# Side-chain swaps in a minibinder for a Burkholderiaceae DUF3717 domain-containing protein

Target sequence: MNDELIERVAAHIARYLERNPAAADTVEGVHAFWIGAQCAQESLDVTQAALEYLLEQGAIMNVPVGNRMLWRAIRQSDRAGP

Starting binder: MSEEELEQANAEFEQIAKQEDKKKAKKFIKKQVKEHPGNEGVFLSLFKAFLAELPKRQAARGNN

Structure prediction before any mutation:
Amino acid sequence: MNDELIERVAAHIARYLERNPAAADTVEGVHAFWIGAQCAQESLDVTQAALEYLLEQGAIMNVPVGNRMLWRAIRQSDRAGP
Amino acid sequence: MSEEELEQANAEFEQIAKQEDKKKAKKFIKKQVKEHPGNEGVFLSLFKAFLAELPKRQAARGNN
């Protein structure tokens, strides 16, 4: 697995979430719709690795919705702030 | 969409899926995708699963 490719795809995911902070989707949805056509030519495994990379960095989170796990940005509502 | 909003949308789609109304199901999914582009894959996968299950449901009604 090419680390530069993983980091490039991760950057596309992060940019998408900066522009669309309410977005949440499965790995298949991220691969198809968040990273653009050029990056979507890469395998789903690259997208999964990019998401895991961002998770390890604390940049995104993975949340259960029904029977699915969705990836999304850490939102201001996730921080203490009543 | 929030987690709660997505759960509500999933439940609403299940009501439509029980009616086996492909046209209504497609309309619902198109509306969700249009209104919530950041959740596109979730809604398309719901419709794909419905289409895969529809002939199985219809065949099951024919079994004694």
């Amino acid at each position: 697995m090419n680390d530069e490719l993983i980091e490039r795809v991760a950057a596309h995911i992060a940019r998408y979430l900066e522009r669309n902070p309410a977005a949440a989707d499965t790995v298949e949805g991220v691969h198809a719709f968040w990273i653009g056509a050029q990056c979507a030519q890469e395998s789903l495994d690259v997208t999964q690795a990019a998401l895991e990379y961002l998770l390890e960095q604390g940049a995104i989170m993975n949340v259960p919705v029904g029977n699915r796990m969705l990836w999304r940005a850490i939102r201001q509502s996730d921080r203490a702030g009543p | 969409m929030s987690e709660e909003e997505l759960e509500q949308a999933n439940a609403e789609f299940e009501q439509i899926a029980k009616q086996e109304d492909k046209k209504k199901a497609k309309k619902f999914i198109k509306k969700q995708v249009k209104e919530h582009p950041g959740n596109e894959g979730v809604f398309l996968s719901l419709f794909k699963a419905f289409l895969a299950e529809l002939p199985k449901r219809q065949a099951a009604r024919g079994n004694n």

Nothing here was measured in an experiment: all structures and effects on binding are computational predictions.

## Helix 1 and the target's strands

Q: What's the binder swap L6A likely to do to binding?

A: Likely diminish it. In helix 1, L6 only grazes the target's V65 and L70, yet with alanine there the binder can't be placed reliably. Leucine may supply a little hydrophobic cover or support the binder's fold. The parent sequence, meaning the best design so far, stays as it is.

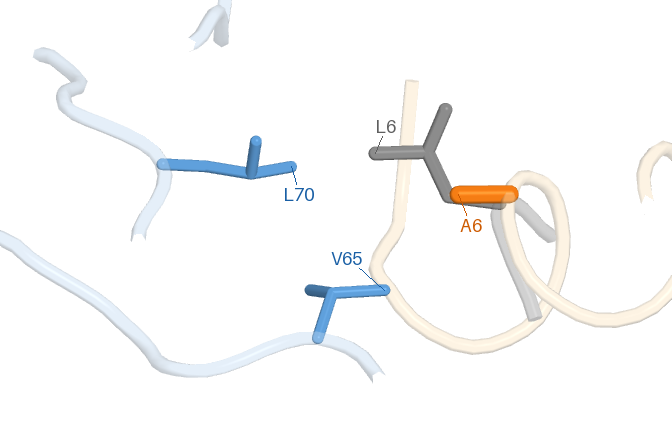
L6A beside target V65 and L70, with the old side chain in gray, the new one in orange and target residues in blue. Here and below, any dashes link polar atoms that lie close in one sampled model; the text goes by what most predictions agree on, which may be fewer bonds.

Q: How's binding affected by E3A?

A: Negatively, the prediction says. The binder's E3 rests against target V63 and V65 and forms a salt bridge with R72. Alanine has neither the charge nor the reach, which may explain why the variant finds no clear binding position.

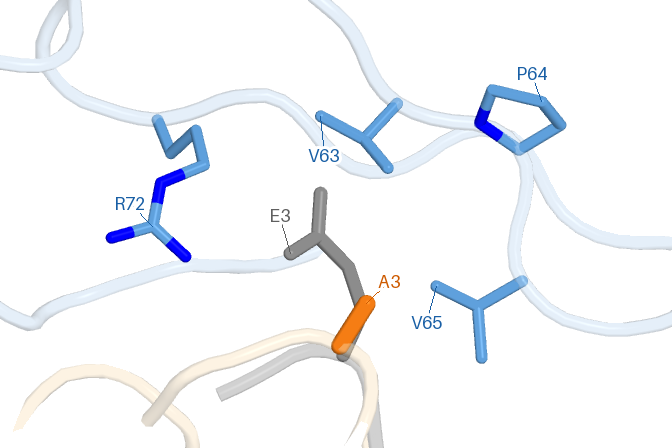
E3A with target V63, P64, V65 and R72.

## Helix 3 and the loop leading into it

Q: How would you characterise the effect of E40L?

A: Neutral: predicted binding is about the same, and E40 stays. Both residues lie against target F33 and hydrogen-bond to target D25 through the backbone. Making this side chain hydrophobic is apparently not enough to help.

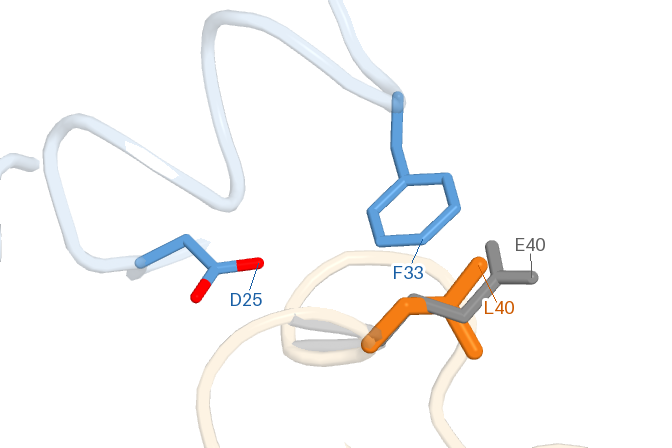
E40L with target D25 and F33.

Q: What's E40I likely to do to binding?

A: Likely enhance it, so I40 enters the parent sequence. The backbone bond to target D25 and the packing on F33 persist, just as with leucine, so the contacts don't explain the gain.

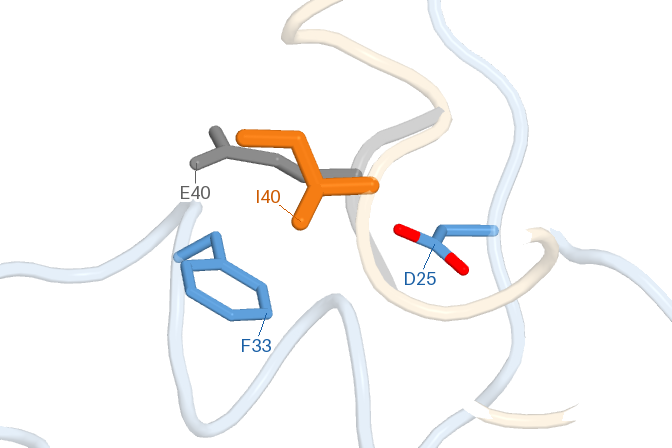
E40I with target D25 and F33.

Q: How's binding affected by G38E?

A: Very negatively, in the prediction. The binder's G38 makes a backbone-to-backbone hydrogen bond with target A24, while the variant has no dependable placement. Glycine fits tight spaces and allows unusual backbone angles, and this loop may need one or both.

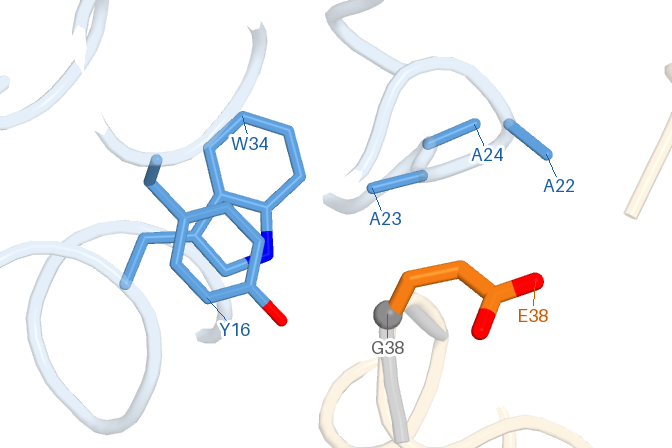
G38E laid onto the parent's pose, with target Y16, A22, A23, A24 and W34.

Q: What sort of effect does S45V have?

A: An unfavourable one: predicted binding suffers. The binder's S45 hydrogen-bonds to target R68, whereas valine only leans against it. That arginine seems to prefer a partner with an oxygen to accept its hydrogen bond.

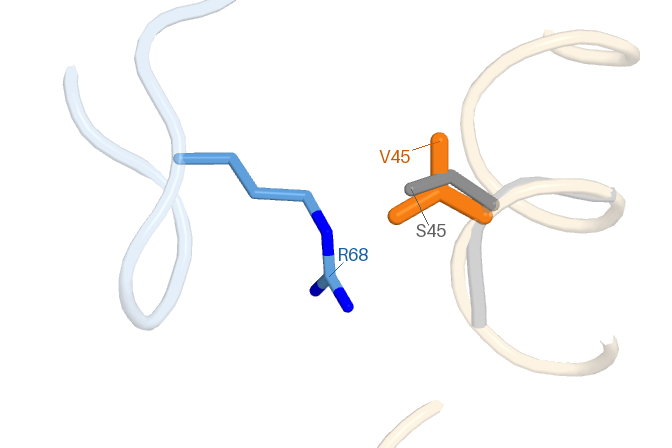
S45V beside target R68.

Q: What's P37I likely to do to binding?

A: Likely diminish it sharply. P37 only brushes target Y16, yet the isoleucine variant has no well-defined docking position. Proline's ring restricts the backbone, so it may hold the binder's loop in shape for the hydrogen bonds made by G38 and N39.

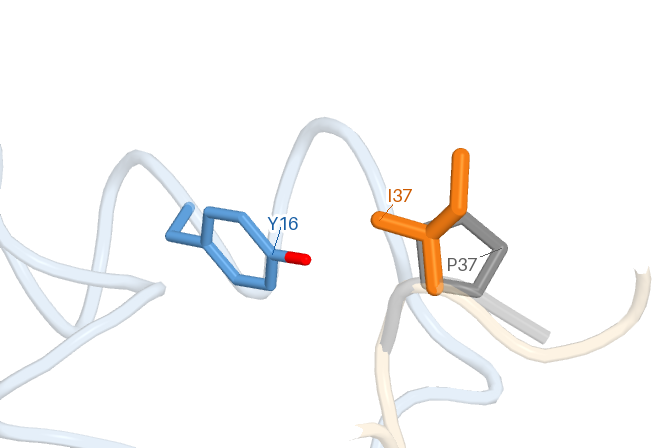
P37I laid onto the parent's pose, near target Y16.

## Around the target's R72 and F33

Q: How's binding affected by E3Y?

A: Negatively, as modelled. Tyrosine keeps the packing on target V63 and V65 but loses both packing and salt bridge with R72. Elsewhere, binder L6 and E7 settle against V65, and the backbone of binder M1 bonds to R72. These additions apparently can't replace the charge pair.

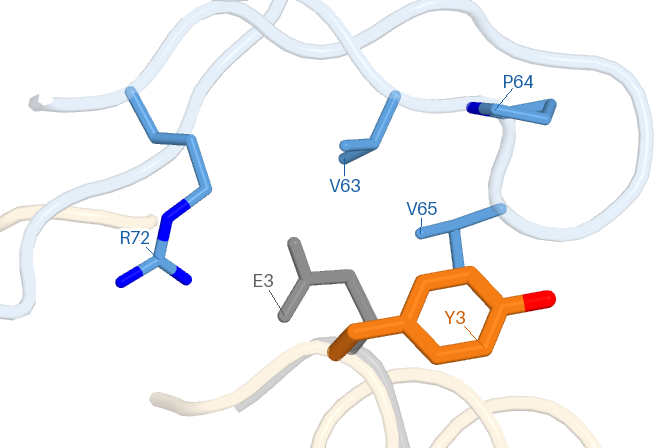
E3Y with target V63, P64, V65 and R72.

Q: How would you describe the effect of I40K?

A: Neutral: computed binding hardly moves, and I40 stays. Lysine keeps the backbone bond to target D25 and still lies on F33, presumably through the hydrocarbon part of its side chain. The position seems able to carry a charge.

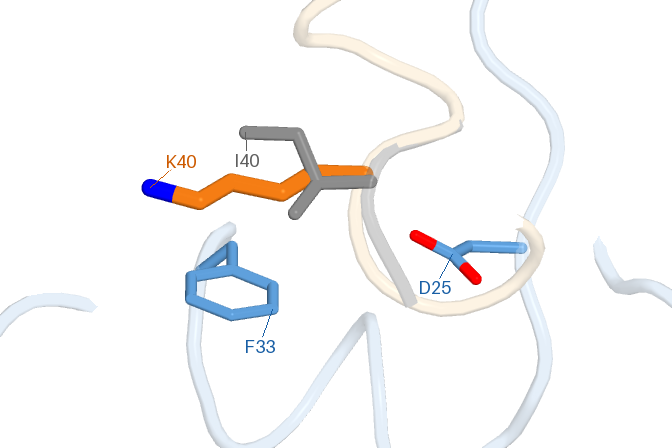
I40K with target D25 and F33.

Q: What's E3D likely to do to binding?

A: Likely enhance it, and D3 joins the parent sequence. The shorter acid gives up packing on target V63 and R72 but forms salt bridges with both R72 and R75. The backbone of binder M1 also bonds to R75, while binder E7 gains packing on target V65 and a hydrogen bond to the G66 backbone. The added charge pair is a plausible source of the gain.

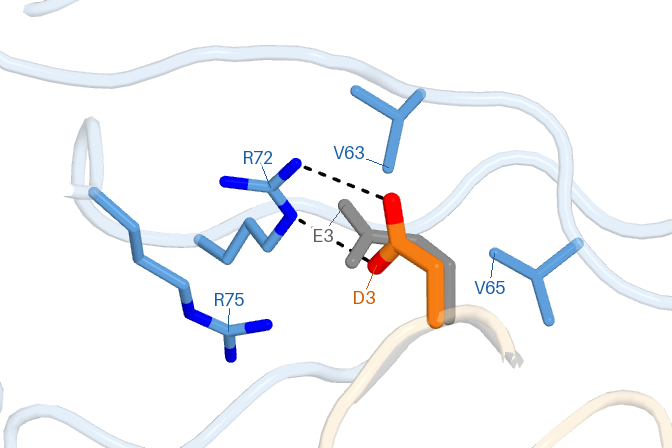
E3D with target V63, V65, R72 and R75.

Q: How's binding affected by I40Y?

A: Negatively, and by a wide predicted margin. Tyrosine still touches target F33, but the backbone bond to D25, present with glutamate, leucine, isoleucine and lysine, is gone. The bulky ring may push the start of helix 3 out of position.

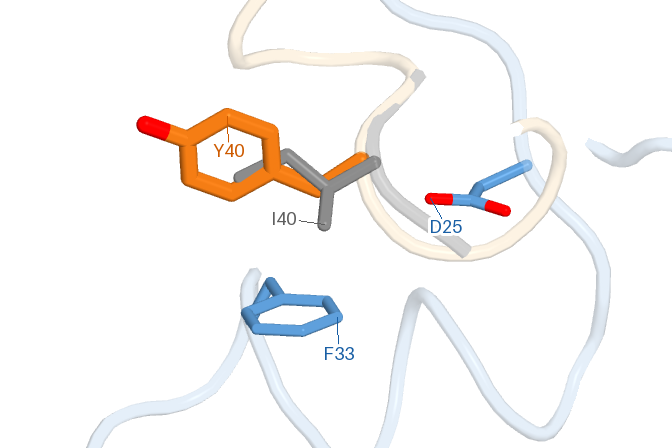
I40Y with target D25 and F33.

## Near the target's V65 and A24

Q: What is the effect of E7I on binding?

A: Neutral: binding is expected to be much the same, so E7 remains. Glutamate packs against target V65 and bonds to the G66 backbone, while isoleucine only skims both. Those contacts probably contribute little.

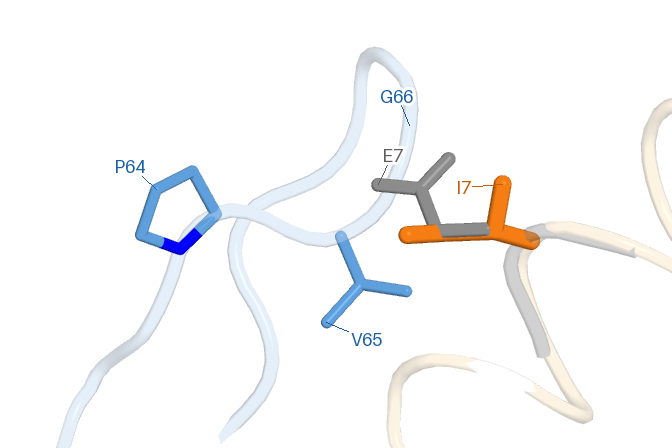
E7I with target P64, V65 and G66.

Q: What are N39M and I40W together likely to do to binding?

A: Likely diminish it greatly, with no convincing bound arrangement emerging. Methionine lacks the amide with which N39 bonds to the backbone of target A24. Tryptophan may crowd the spot where I40 meets target D25 and F33, as suspected for tyrosine. This step can't separate the two swaps.

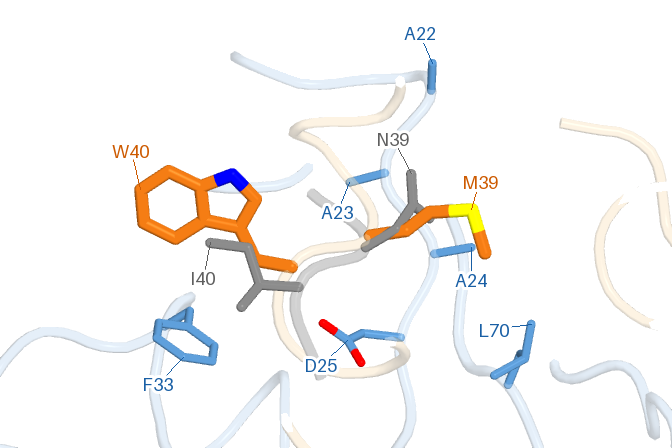
N39M and I40W with target A22, A23, A24, D25, F33 and L70.

Q: How's binding affected by D3W combined with N39K?

A: Very negatively, according to the prediction, and where the binder sits becomes uncertain. In the parent sequence, D3 pairs with target R72 and R75, and N39 bonds to the backbone of target A24. Tryptophan removes the charge, and lysine puts a long cation in place of a short amide. Either swap or both could be responsible.

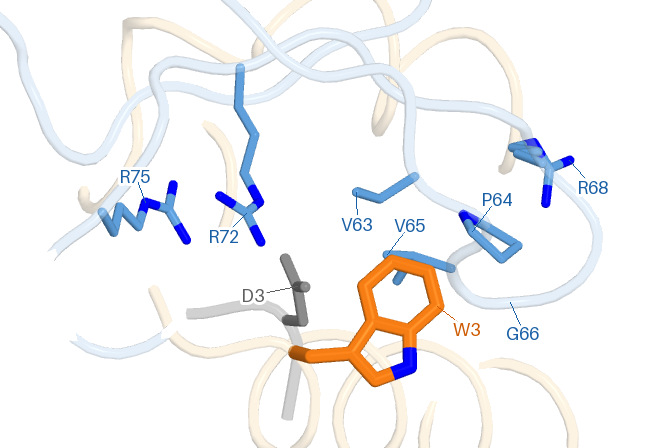
D3W, with the variant laid onto the parent's pose, near target V63, P64, V65, G66, R68, R72 and R75.

## The target's arginines and the D25 loop

Q: How would you characterise the effect of L46M with A49D?

A: Favourable: predicted binding improves, and both swaps pass into the parent sequence. M46 lies against target R68 as leucine does. A49 has no lasting target contact, but D49 forms a salt bridge with R68, and binder S45 now packs there too. Meanwhile, binder D3 and V42 lose their packing on target V65 and D25, respectively. The new charge pair is an appealing explanation, but neither swap is tested alone.

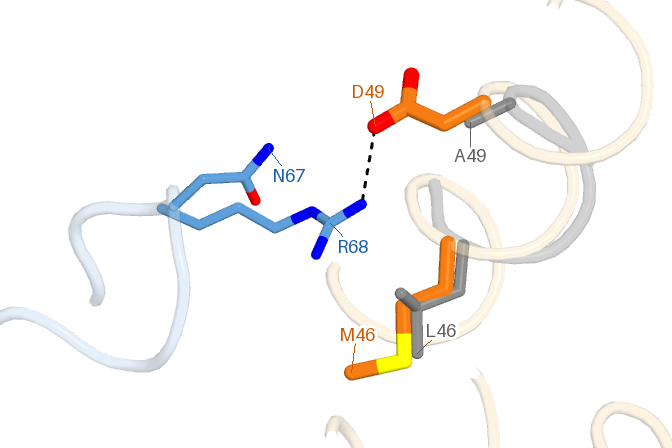
L46M and A49D with target N67 and R68.

Q: What are E7S and G41L likely to do to binding?

A: Likely diminish it severely. S7 loses the bond to target G66 and scarcely reaches V65. L41 keeps the backbone bond to target D25 and adds packing on E28, G29 and F33. However, binder G38 loses its bond to target W34, and binder L44 and S45 stop packing on F33 and R68, respectively. Since position 7 tolerates isoleucine, leucine wedging into glycine's space is the likelier cause, though this step doesn't isolate it.

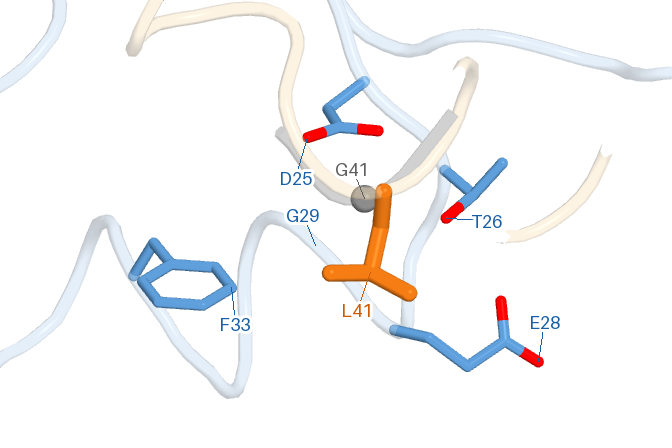
G41L with target D25, T26, E28, G29 and F33.

Q: How's binding affected by E7L plus S45D?

A: It isn't, really, as far as the prediction goes, and neither swap is kept. L7 retains packing on target V65 without the bond to G66. D45 trades serine's hydrogen bond and packing with target R68 for a salt bridge. Both swaps may be harmless, or their effects may cancel.

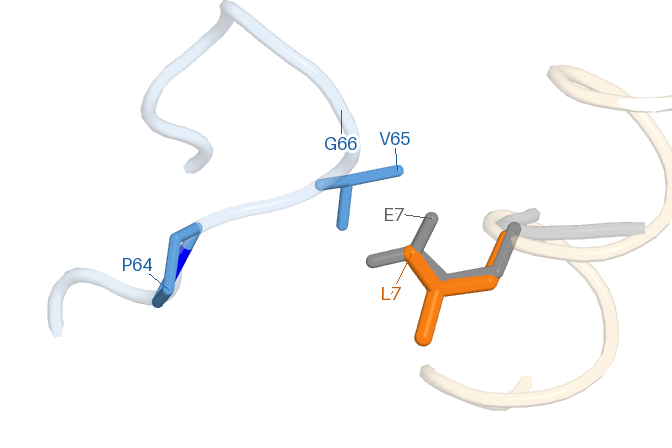
E7L with target P64, V65 and G66.

Q: What effect does D3W have by itself?

A: A strongly unfavourable one: modelled binding suffers badly. Tryptophan rests on target V63 and P64 and bonds to the P64 backbone. The salt bridges with R72 and R75 disappear, as does the bond from binder E7 to target G66. As with tyrosine here, an aromatic ring seems a poor substitute for an acid.

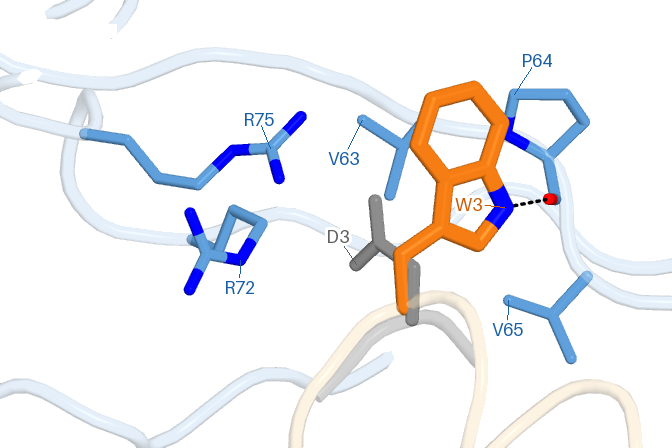
D3W with target V63, P64, V65, R72 and R75.

## The whole interface

The best design carries E3D, E40I, L46M and A49D. It is predicted to bind far better than the starting binder, and its interface is modelled with confidence.

Its sequence: MSDEELEQANAEFEQIAKQEDKKKAKKFIKKQVKEHPGNIGVFLSMFKDFLAELPKRQAARGNN

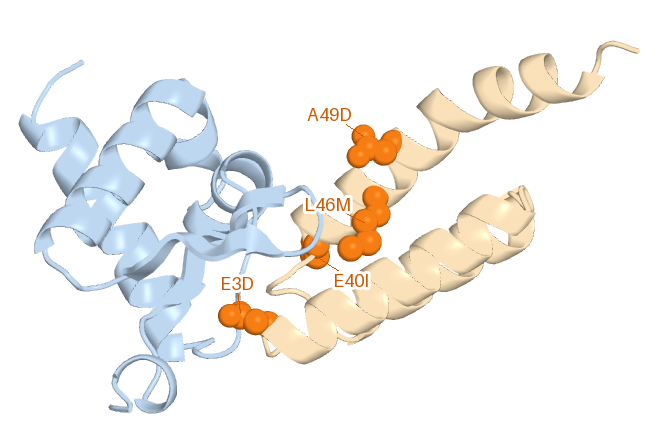
The final complex, with the target in pale blue, the binder in pale orange and side chains that differ from the start as orange spheres.

The predictions favour acids facing this target's arginines. At binder position 3, aspartate pairs with R72 and R75 and outperforms glutamate, while alanine and the aromatics tried do worse. Around target R68, they favour M46 and D49 together, with a hydrogen-bond acceptor such as serine at 45 in preference to valine. Near target V65, leucine beats alanine at binder position 6, while position 7 is more forgiving.

They also favour preserving the binder's P37, G38, N39 and G41, in the stretch that hydrogen-bonds to target A24, D25 and W34, although the evidence for N39 and G41 comes only from paired swaps. Against target F33, binder position 40 does well with isoleucine and about as well with lysine. The changes to avoid are large rings at 40, added bulk at the two glycines and giving up the salt bridges at 3 for extra packing.